# A nanobody interface on a Roseateles FCP1 homology domain

The nanobody covered a surface of helices and neighbouring loops on an FCP1 homology domain-containing protein from Roseateles. The helical part displayed aromatic rings among polar side chains, while the loops mixed charged and nonpolar residues.

Target sequence, possibly one domain of the protein: MFTDFDGVLHSARGSNGRMLPFEWVTILADELAAFTDVGVCVHSSWREQFADDYLRDFLGPLASRFAGAVPRGAKAAAIAQFLHAQPRIVDALVLDDEPDEVRNCGAVILPCDPQLGISCSQTRRRLRAWLRGTAAPMS

Starting nanobody: QVQLVESGGGLVQPRGSLRLSCAASGFTYDPLGYSWYRQAPGKEREMVSTIITWDGRTNYSDSVKGRFTISRDNAKNTVYLHMNSLKPEDTAVYYCNAIGGKDGPWGQGTQVTVSS

Backbone model:
């Protein structure tokens, strides 16, 4: 799967006068726990500021699933390039709070609410439906 | 409401030094980081340096690594870019912006000109 950071793994605008970095990473990790064949790729704009070691560290409990960051540039094209370079990826999901930025990337898009991200129960139900129906086999 | 105001630019000789300042105001929460960007005439805006607000980790583009230092004064809510060993290639308008929230509008920036 491809994940953004802002508006997915933490609130894009903060809450109650504070912003908690990566507060929802554990929520995503728990949802993936039963699916050992799911890698996590980063398409966040943070990939342009930070090297892979930092991105892996920010992923916390998801760090062992880290499969790389997409190339620099426009997110949709960068995701498409990453998928083309990785023919073993048979199904992919993109988590983004700005779904228009990832339109035509060649993967299924799961839109996130920028204030709730993956903490939203409706978003998690859609994620579970994808995981049960389309998650890639263990490779 | 959110405002990021750059200052400290000017004309400087090669191998000279400058300190840029970015005054941040209007945030209802602490941003997760700040970045300096630059844009030379006819070129795209590029990332120069980044600082994370919660743990102080920094990153630099290869073109400035070892010459520039980003820092933050939490008490003043101000971010600095200390530029040393300046080269003509560093001539650009320099901008700061926040990370971890929806981007506000870019400020006017501050012009840095390194004479050739």
């Amino acid at each position: 799967m491809f994940t953004d950071f802002d508006g997915v793994l933490h609130s894009a605008r903060g809450s109650n006068g504070r912003m908690l970095p990566f507060e929802w990473v554990t929520i995503l990790a728990d949802e993936l726990a039963a699916f050992t064949d799911v890698g996590v790729c980063v398409h966040s704009s943070w990939r342009e500021q930070f090297a892979d070691d930092y991105l892996r560290d920010f992923l916390g409990p998801l760090a062992s699933r880290f499969a790389g960051a997409v190339p620099r540039g426009a997110k949709a094209a960068a995701i498409a390039q990453f998928l083309h370079a990785q023919p073993r990826i048979v199904d992919a999901l993109v988590l983004d709070d700005e779904p228009d930025e990832v339109r035509n990337c060649g993967a299924v898009i799961l839109p996130c609410d920028p204030q709730l991200g993956i903490s939203c129960s409706q978003t998690r139900r859609r994620l579970r439906a994808w995981l049960r129906g389309t998650a890639a086999p263990m490779s | 409401q959110v405002q990021l105001v750059e200052s400290g630019g000017g004309l400087v000789q090669p191998r000279g030094s400058l300190r840029l300042s970015c005054a941040a105001s209007g945030f209802t929460y602490d941003p997760l980081g700040y970045s300096w960007y630059r844009q030379a005439p006819g070129k795209e805006r590029e990332m120069v340096s980044t600082i994370i607000t919660w743990d102080g980790r920094t990153n630099y583009s290869d073109s400035v690594k070892g010459r520039f230092t980003i820092s933050r004064d939490n008490a003043k809510n101000t971010v600095y870019l200390h530029m040393n060993s300046l080269k003509p290639e560093d001539t650009a308008v320099y901008y700061c912006n926040a990370i971890g929230g929806k981007d506000g509008p870019w400020g006017q920036g501050t012009q840095v000109t390194v004479s050739s």

Residues were numbered sequentially along each chain, without an antibody numbering scheme. All structures and all shifts in binding were computed predictions, and none was checked by experiment. Each candidate was made from the best design so far, called the template, and compared with it. Changes always refer to the nanobody.

## CDR1 and the surrounding loops

The first candidate combined T28N and S35R in CDR1, and predicted affinity fell. Thr28 had only grazed the target's Gly17, and Ser35 its Gln49. The much longer arginine may have been hard to accommodate, but no reliable pose emerged to show this.

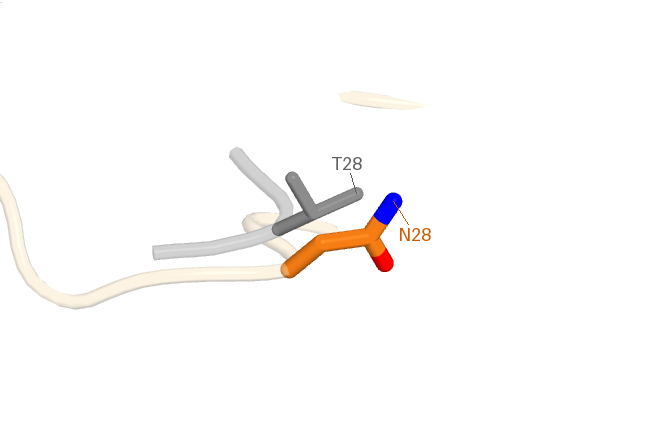
T28N, with no target residue near enough to draw; close-ups show the old side chain in gray, the new one in orange and target residues in blue. In every panel, a dashed line is a polar contact in that particular model; only those that persist from model to model count as bonds in the text.

With T28H and L32A in CDR1, N59T in CDR2 and G101L in CDR3, predicted affinity fell sharply. Leu32 had rested against the target's His10, Met19, Pro21 and Trp46, and Asn59 had hydrogen-bonded to the backbone of its Gln49. Alanine would fill little of the leucine's space, although the uncertain pose left the cause open.

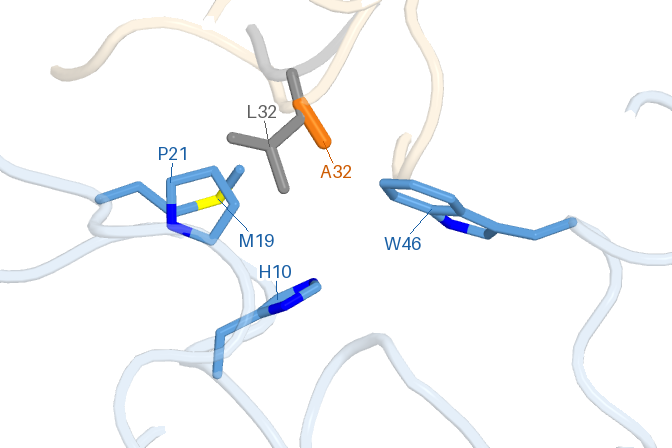
L32A beside target His10, Met19, Pro21 and Trp46.

A steep fall in predicted affinity also followed T28I in CDR1, T50K and T58S in CDR2, and K102Y in CDR3. Tyrosine could not reproduce Lys102's salt bridges to target Asp97 and Glu98, and T50K put a charge where threonine had lain against target Gln49 and Phe50. Either might have mattered, but this complex too could not be modelled with confidence.

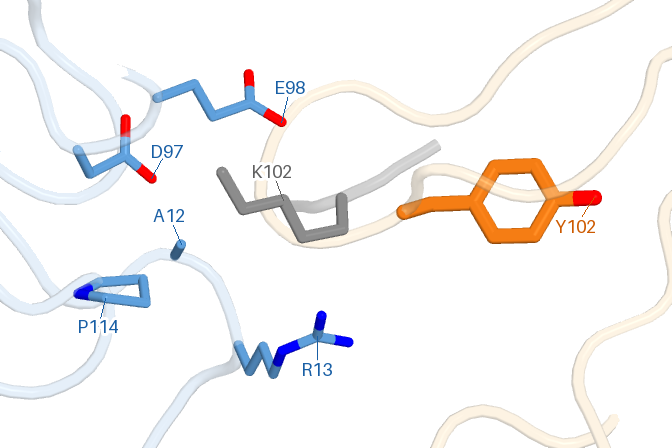
K102Y, with the variant laid onto the earlier design's pose, near target Ala12, Arg13, Asp97 and Glu98.

The next candidate carried R57K and T58V in CDR2 with I99L and G100A in CDR3, and its predicted affinity fell. Lys57 still lay against target Tyr54 but lacked arginine's salt bridge to target Asp57, while position 58 lost its backbone hydrogen bond to that tyrosine. These losses perhaps outweighed Leu99's added contact with target Phe50. The starting design remained the template.

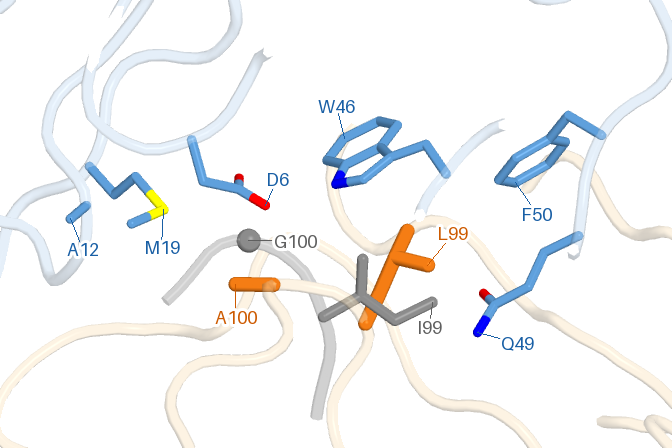
I99L and G100A near target Asp6, Met19, Trp46, Gln49 and Phe50.

## The nonpolar patch around target Trp46

Predicted affinity rose with L32F and G33F in CDR1. Phe32 kept the leucine's partners and also reached target Leu20. Phe33, replacing a glycine with no stable contact, settled against target Trp46, Gln49 and Phe50. The rings probably buried more nonpolar surface, even though the binder's Asn59 and Ile99 each lost packing. Both changes entered the template.

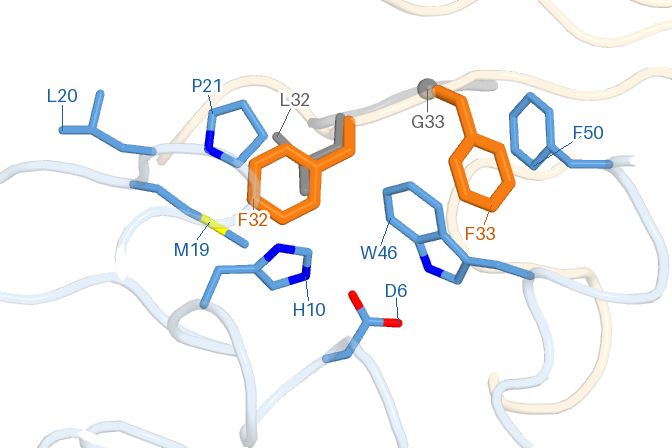
L32F and G33F among target His10, Met19, Leu20, Pro21, Trp46 and Phe50.

Y29F in CDR1 with K102R in CDR3 left predicted affinity essentially level. Phe29 kept the tyrosine's contacts with target Gly14, Gly17, Arg18 and Met19 but lost Arg13. Lys102 had no lasting contact in this template, whereas arginine paired with target Asp97 and Glu98 while approaching the like-charged Arg13. Gains and losses may have cancelled, and neither change was kept.

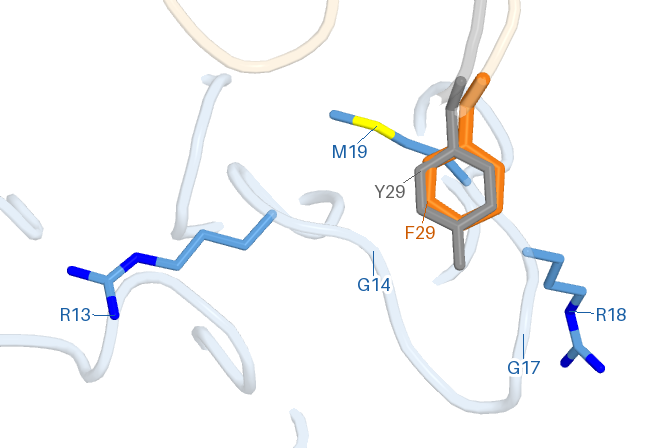
Y29F against target Arg13, Gly14, Gly17, Arg18 and Met19.

When F33Y in CDR1 was paired with T50H in CDR2, predicted affinity fell markedly. Both new residues kept their predecessors' partners on the target helix. The binder's Asn59 lost its hydrogen bond to the target's Gln49 backbone, while Lys102 regained its salt bridges. A hydroxyl and an imidazole may have crowded the patch, but the contacts did not explain so large a fall.

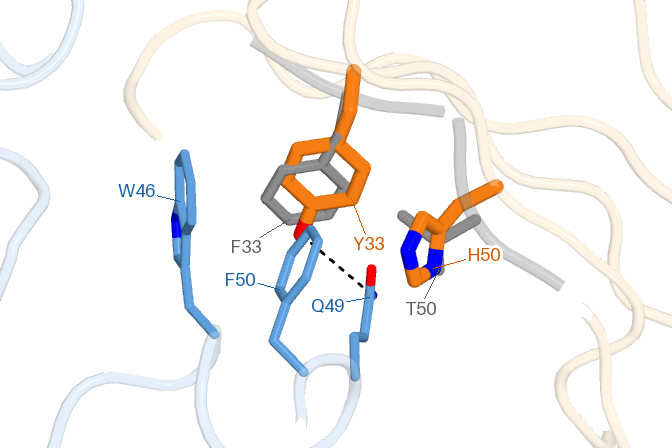
F33Y and T50H beside target Trp46, Gln49 and Phe50.

The CDR3 changes I99R and G100A raised predicted affinity. Ile99 no longer made a consistent contact, whereas arginine formed a salt bridge with target Asp6 and a hydrogen bond with Ser45. Its long, charged side chain seemed suited to these polar groups. Ala100 gave up glycine's backbone hydrogen bond to target Gln49, and Lys102 paired with target Glu98. Both changes were carried forward.

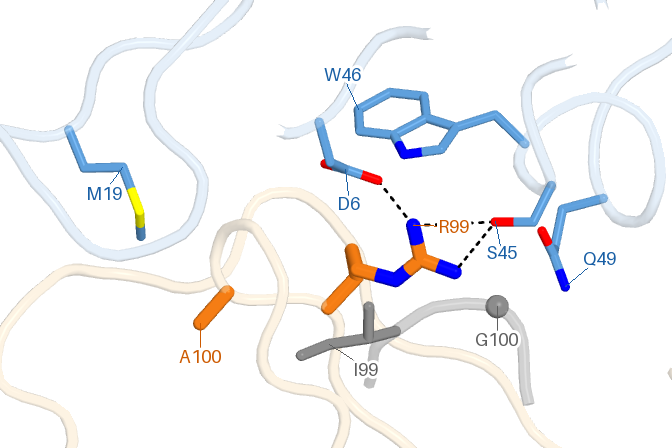
I99R and G100A near target Asp6, Met19, Ser45, Trp46 and Gln49.

For F32M and S35N in CDR1, predicted affinity fell. Met32 no longer reached target Leu20, although Asn35 sat more closely against target Gln49. In CDR3, Ala100 gained contact with target Ser45 and Trp46, but Arg99 lost its bonds to Asp6 and Ser45, and Lys102 its salt bridge. The cost may therefore have arisen partly away from the changed positions.

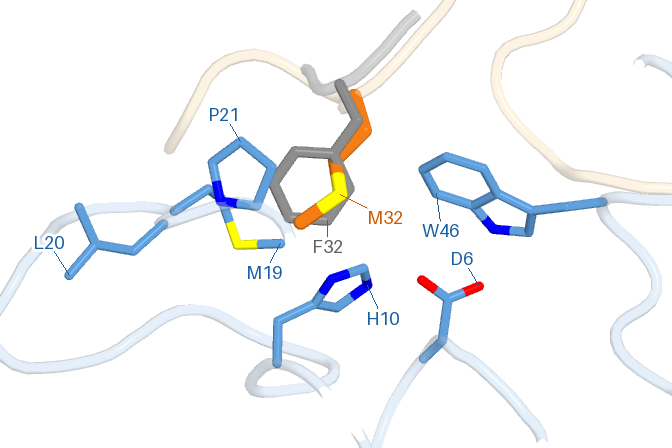
F32M among target His10, Met19, Leu20, Pro21 and Trp46.

On its own, F33L in CDR1 produced a rise in predicted affinity and joined the template. Leucine stayed against target Trp46 and Phe50 but released Gln49, which then hydrogen-bonded with the binder's Ser35 and Thr50. Asn59 also recovered its contact with target Phe50. The smaller side chain apparently covered the aromatic patch while leaving room for polar neighbours.

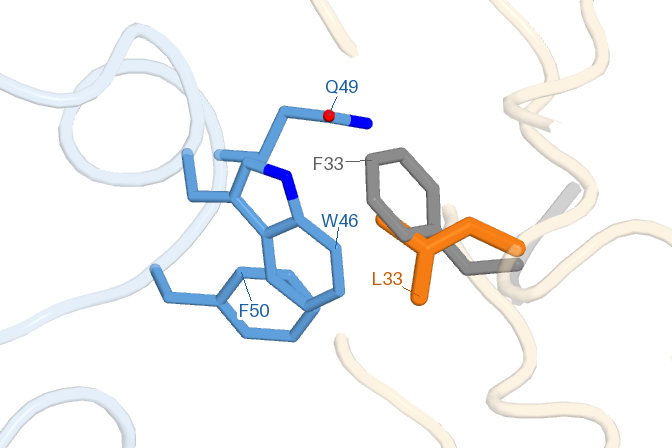
F33L beside target Trp46, Gln49 and Phe50.

## The helical face and the loop around target Arg13

Predicted affinity fell a long way with I52T in CDR2 and A100D in CDR3. The smaller, more polar Thr52 still touched target Phe50 and Phe58 but lost Tyr54, and the binder's Thr50 lost its hydrogen bond to Gln49. Asp100 made new hydrogen bonds to target Ser15, which presumably could not offset poorer coverage of the rings or the cost of shielding a charge from water.

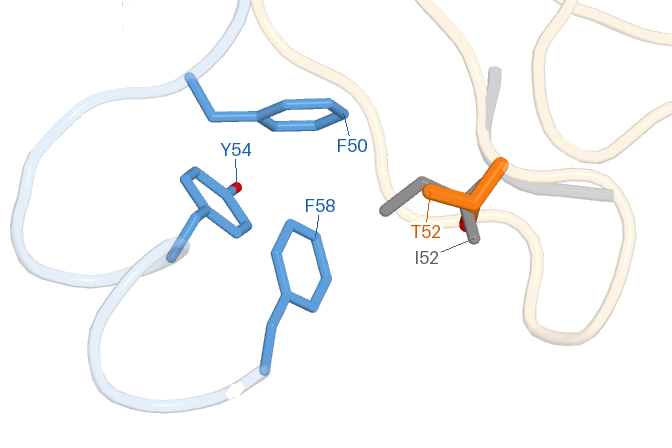
I52T against target Phe50, Tyr54 and Phe58.

Y29W in CDR1 and R57K in CDR2 together caused a large fall in predicted affinity. Trp29 retained the tyrosine's packing and added a hydrogen bond to the target's Arg13 backbone. Lys57, however, held neither target Tyr54 nor Asp57, and Ile52 also slipped off Tyr54. Both lysine candidates had lost the salt bridge, suggesting that arginine's reach and flat guanidinium group suited this site.

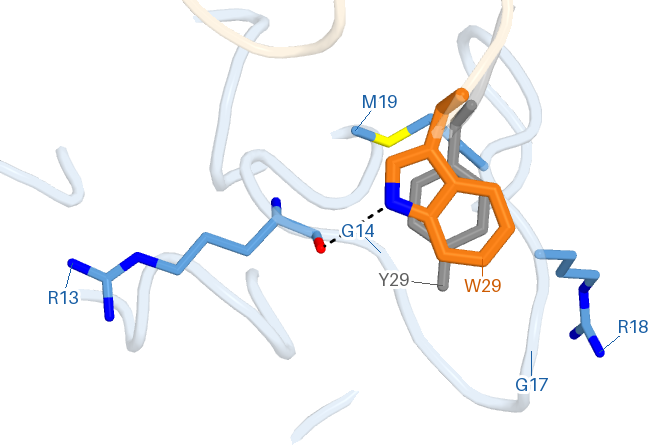
Y29W against target Arg13, Gly14, Gly17, Arg18 and Met19.

The combination of L33F in CDR1, N59V in CDR2, and K102A and G104T in CDR3 raised predicted affinity and became the template. Val59 traded asparagine's hydrogen bond for nonpolar contact with target Tyr54, keeping Phe50. Ala102 nestled against target Ala12, their backbones hydrogen-bonded, while the binder's Asp103 formed a salt bridge with Arg13. Thr104 made no persistent contact.

Phe33 again covered target Gln49, which lost its hydrogen bonds to Ser35 and Thr50. Since leucine had done better in isolation, the gain plausibly came from the accompanying changes, though none was tested alone.

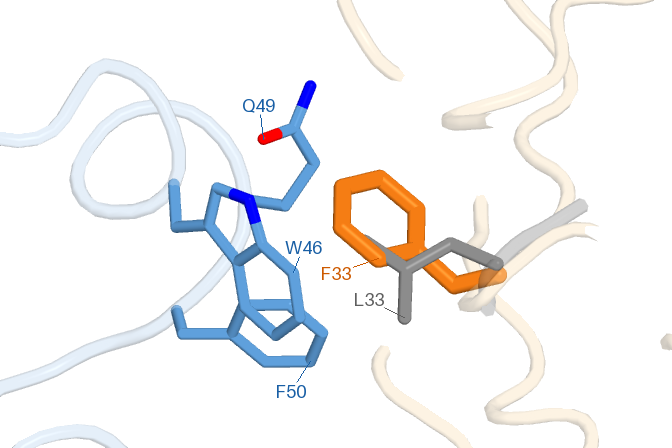
L33F beside target Trp46, Gln49 and Phe50.

A candidate with Y29W, D30L and F33Y in CDR1 and A100V in CDR3 showed a pronounced fall in predicted affinity. Trp29 exchanged packing against target Arg13 for a hydrogen bond to its backbone, and Leu30 lost aspartate's faint contact with Met19. Tyr33 and Val100 kept the same partners, while framework Met47 left target Gln49. These modest shifts did not account for the outcome.

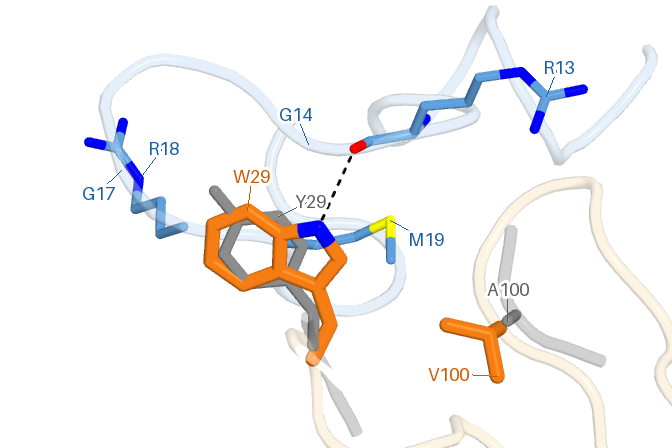
Y29W and A100V near target Arg13, Gly14, Gly17, Arg18 and Met19.

W54T in CDR2 with R99M in CDR3 sent predicted affinity down steeply. The binder's Trp54 had spanned target Pro21, Phe22, Trp46 and Phe58, and threonine held none of them. Methionine lay against target Met19 and Trp46 but could not replace arginine's bonds to Asp6 and Ser45. The candidate had probably lost both a nonpolar and a polar anchor.

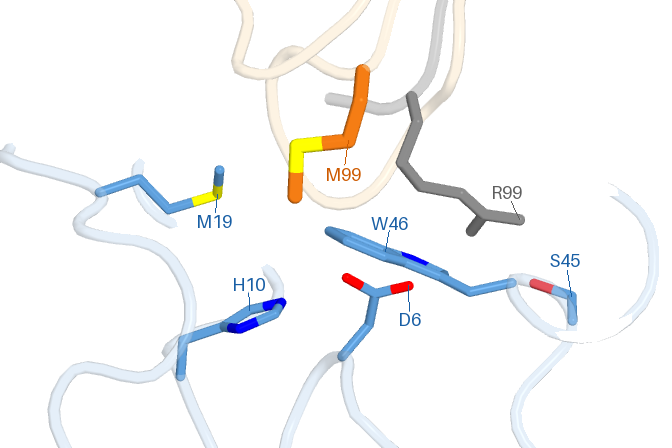
R99M near target Asp6, His10, Met19, Ser45 and Trp46.

Predicted affinity held steady with D30S in CDR1 and A102D in CDR3. Ser30 brushed target Met19, as aspartate had. Asp102 preserved the backbone bond to target Ala12 and took over the salt bridge to Arg13 from Asp103, but sat near the target's like-charged Asp97. The exchange appeared to offer no net benefit, and the template stood.

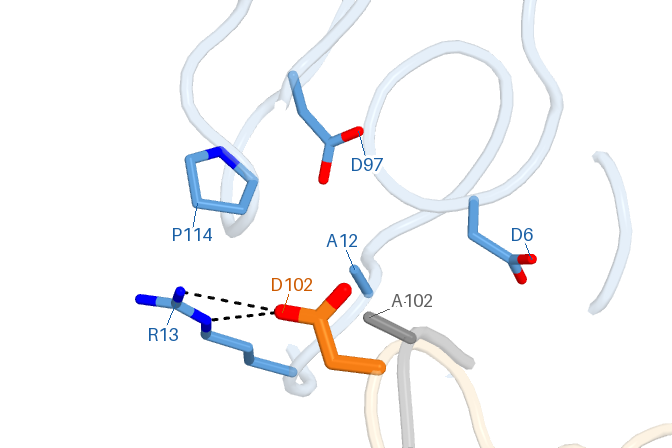
A102D near target Asp6, Ala12, Arg13 and Asp97.

Restoring the starting residues through V59N in CDR2 and R99I in CDR3 made predicted affinity fall. Asn59 recovered its hydrogen bond to the target's Gln49 backbone but left Phe50. Ile99 touched target Trp46 without engaging Asp6 or Ser45, and Asp103 lost its salt bridge. The result was consistent with a useful role for Arg99, without separating the two changes.

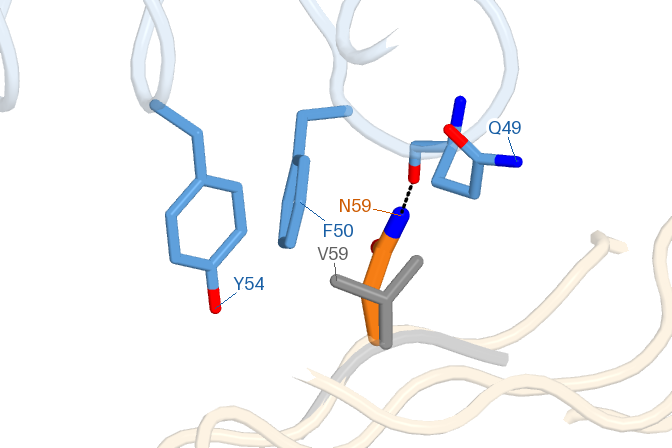
V59N beside target Gln49, Phe50 and Tyr54.

## The resulting interface

The best design carried L32F, G33F, N59V, I99R, G100A, K102A and G104T. Its interface was modelled confidently, and its predicted affinity was far above that of the start.

Its sequence was: QVQLVESGGGLVQPRGSLRLSCAASGFTYDPFFYSWYRQAPGKEREMVSTIITWDGRTVYSDSVKGRFTISRDNAKNTVYLHMNSLKPEDTAVYYCNARAGADTPWGQGTQVTVSS

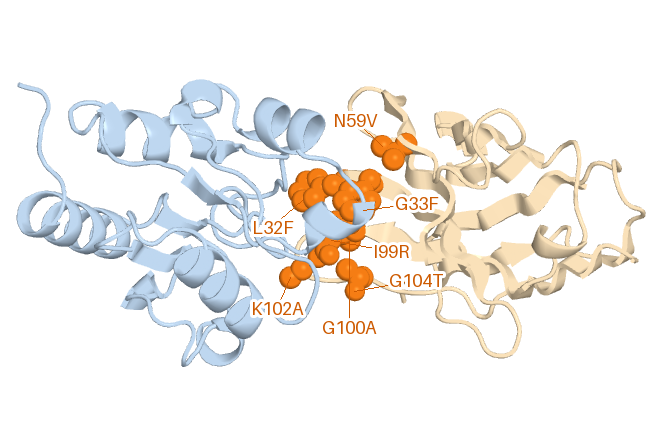
The final complex, with the target in pale blue, the binder in pale orange and the side chains that differ from the start as orange spheres.

The predictions favored nonpolar coverage of the target's Trp46, Phe50 and their neighbours, with binder Phe32, phenylalanine or leucine at 33, Ile52, Trp54 and Val59. Tyr29 covered the loop from target Arg13 to Met19, where phenylalanine also seemed tolerated. Around this core they favored charges with a matching partner: Arg99 for target Asp6 and Ser45, Arg57 for target Asp57, and Asp103 for target Arg13. Alanine or aspartate at 102 allowed backbone pairing with target Ala12.

They argued against smaller side chains at binder positions 32, 52 and 54, larger ones at 50, lysine at 57, and the loss of arginine at 99. Tryptophan at 29 and tyrosine at 33 likewise appeared only in poorer candidates. Because nearly all changes came in groups, these preferences remained inferences, but they suggested avoiding new polar contacts gained at the expense of the packed core or its arginine anchors.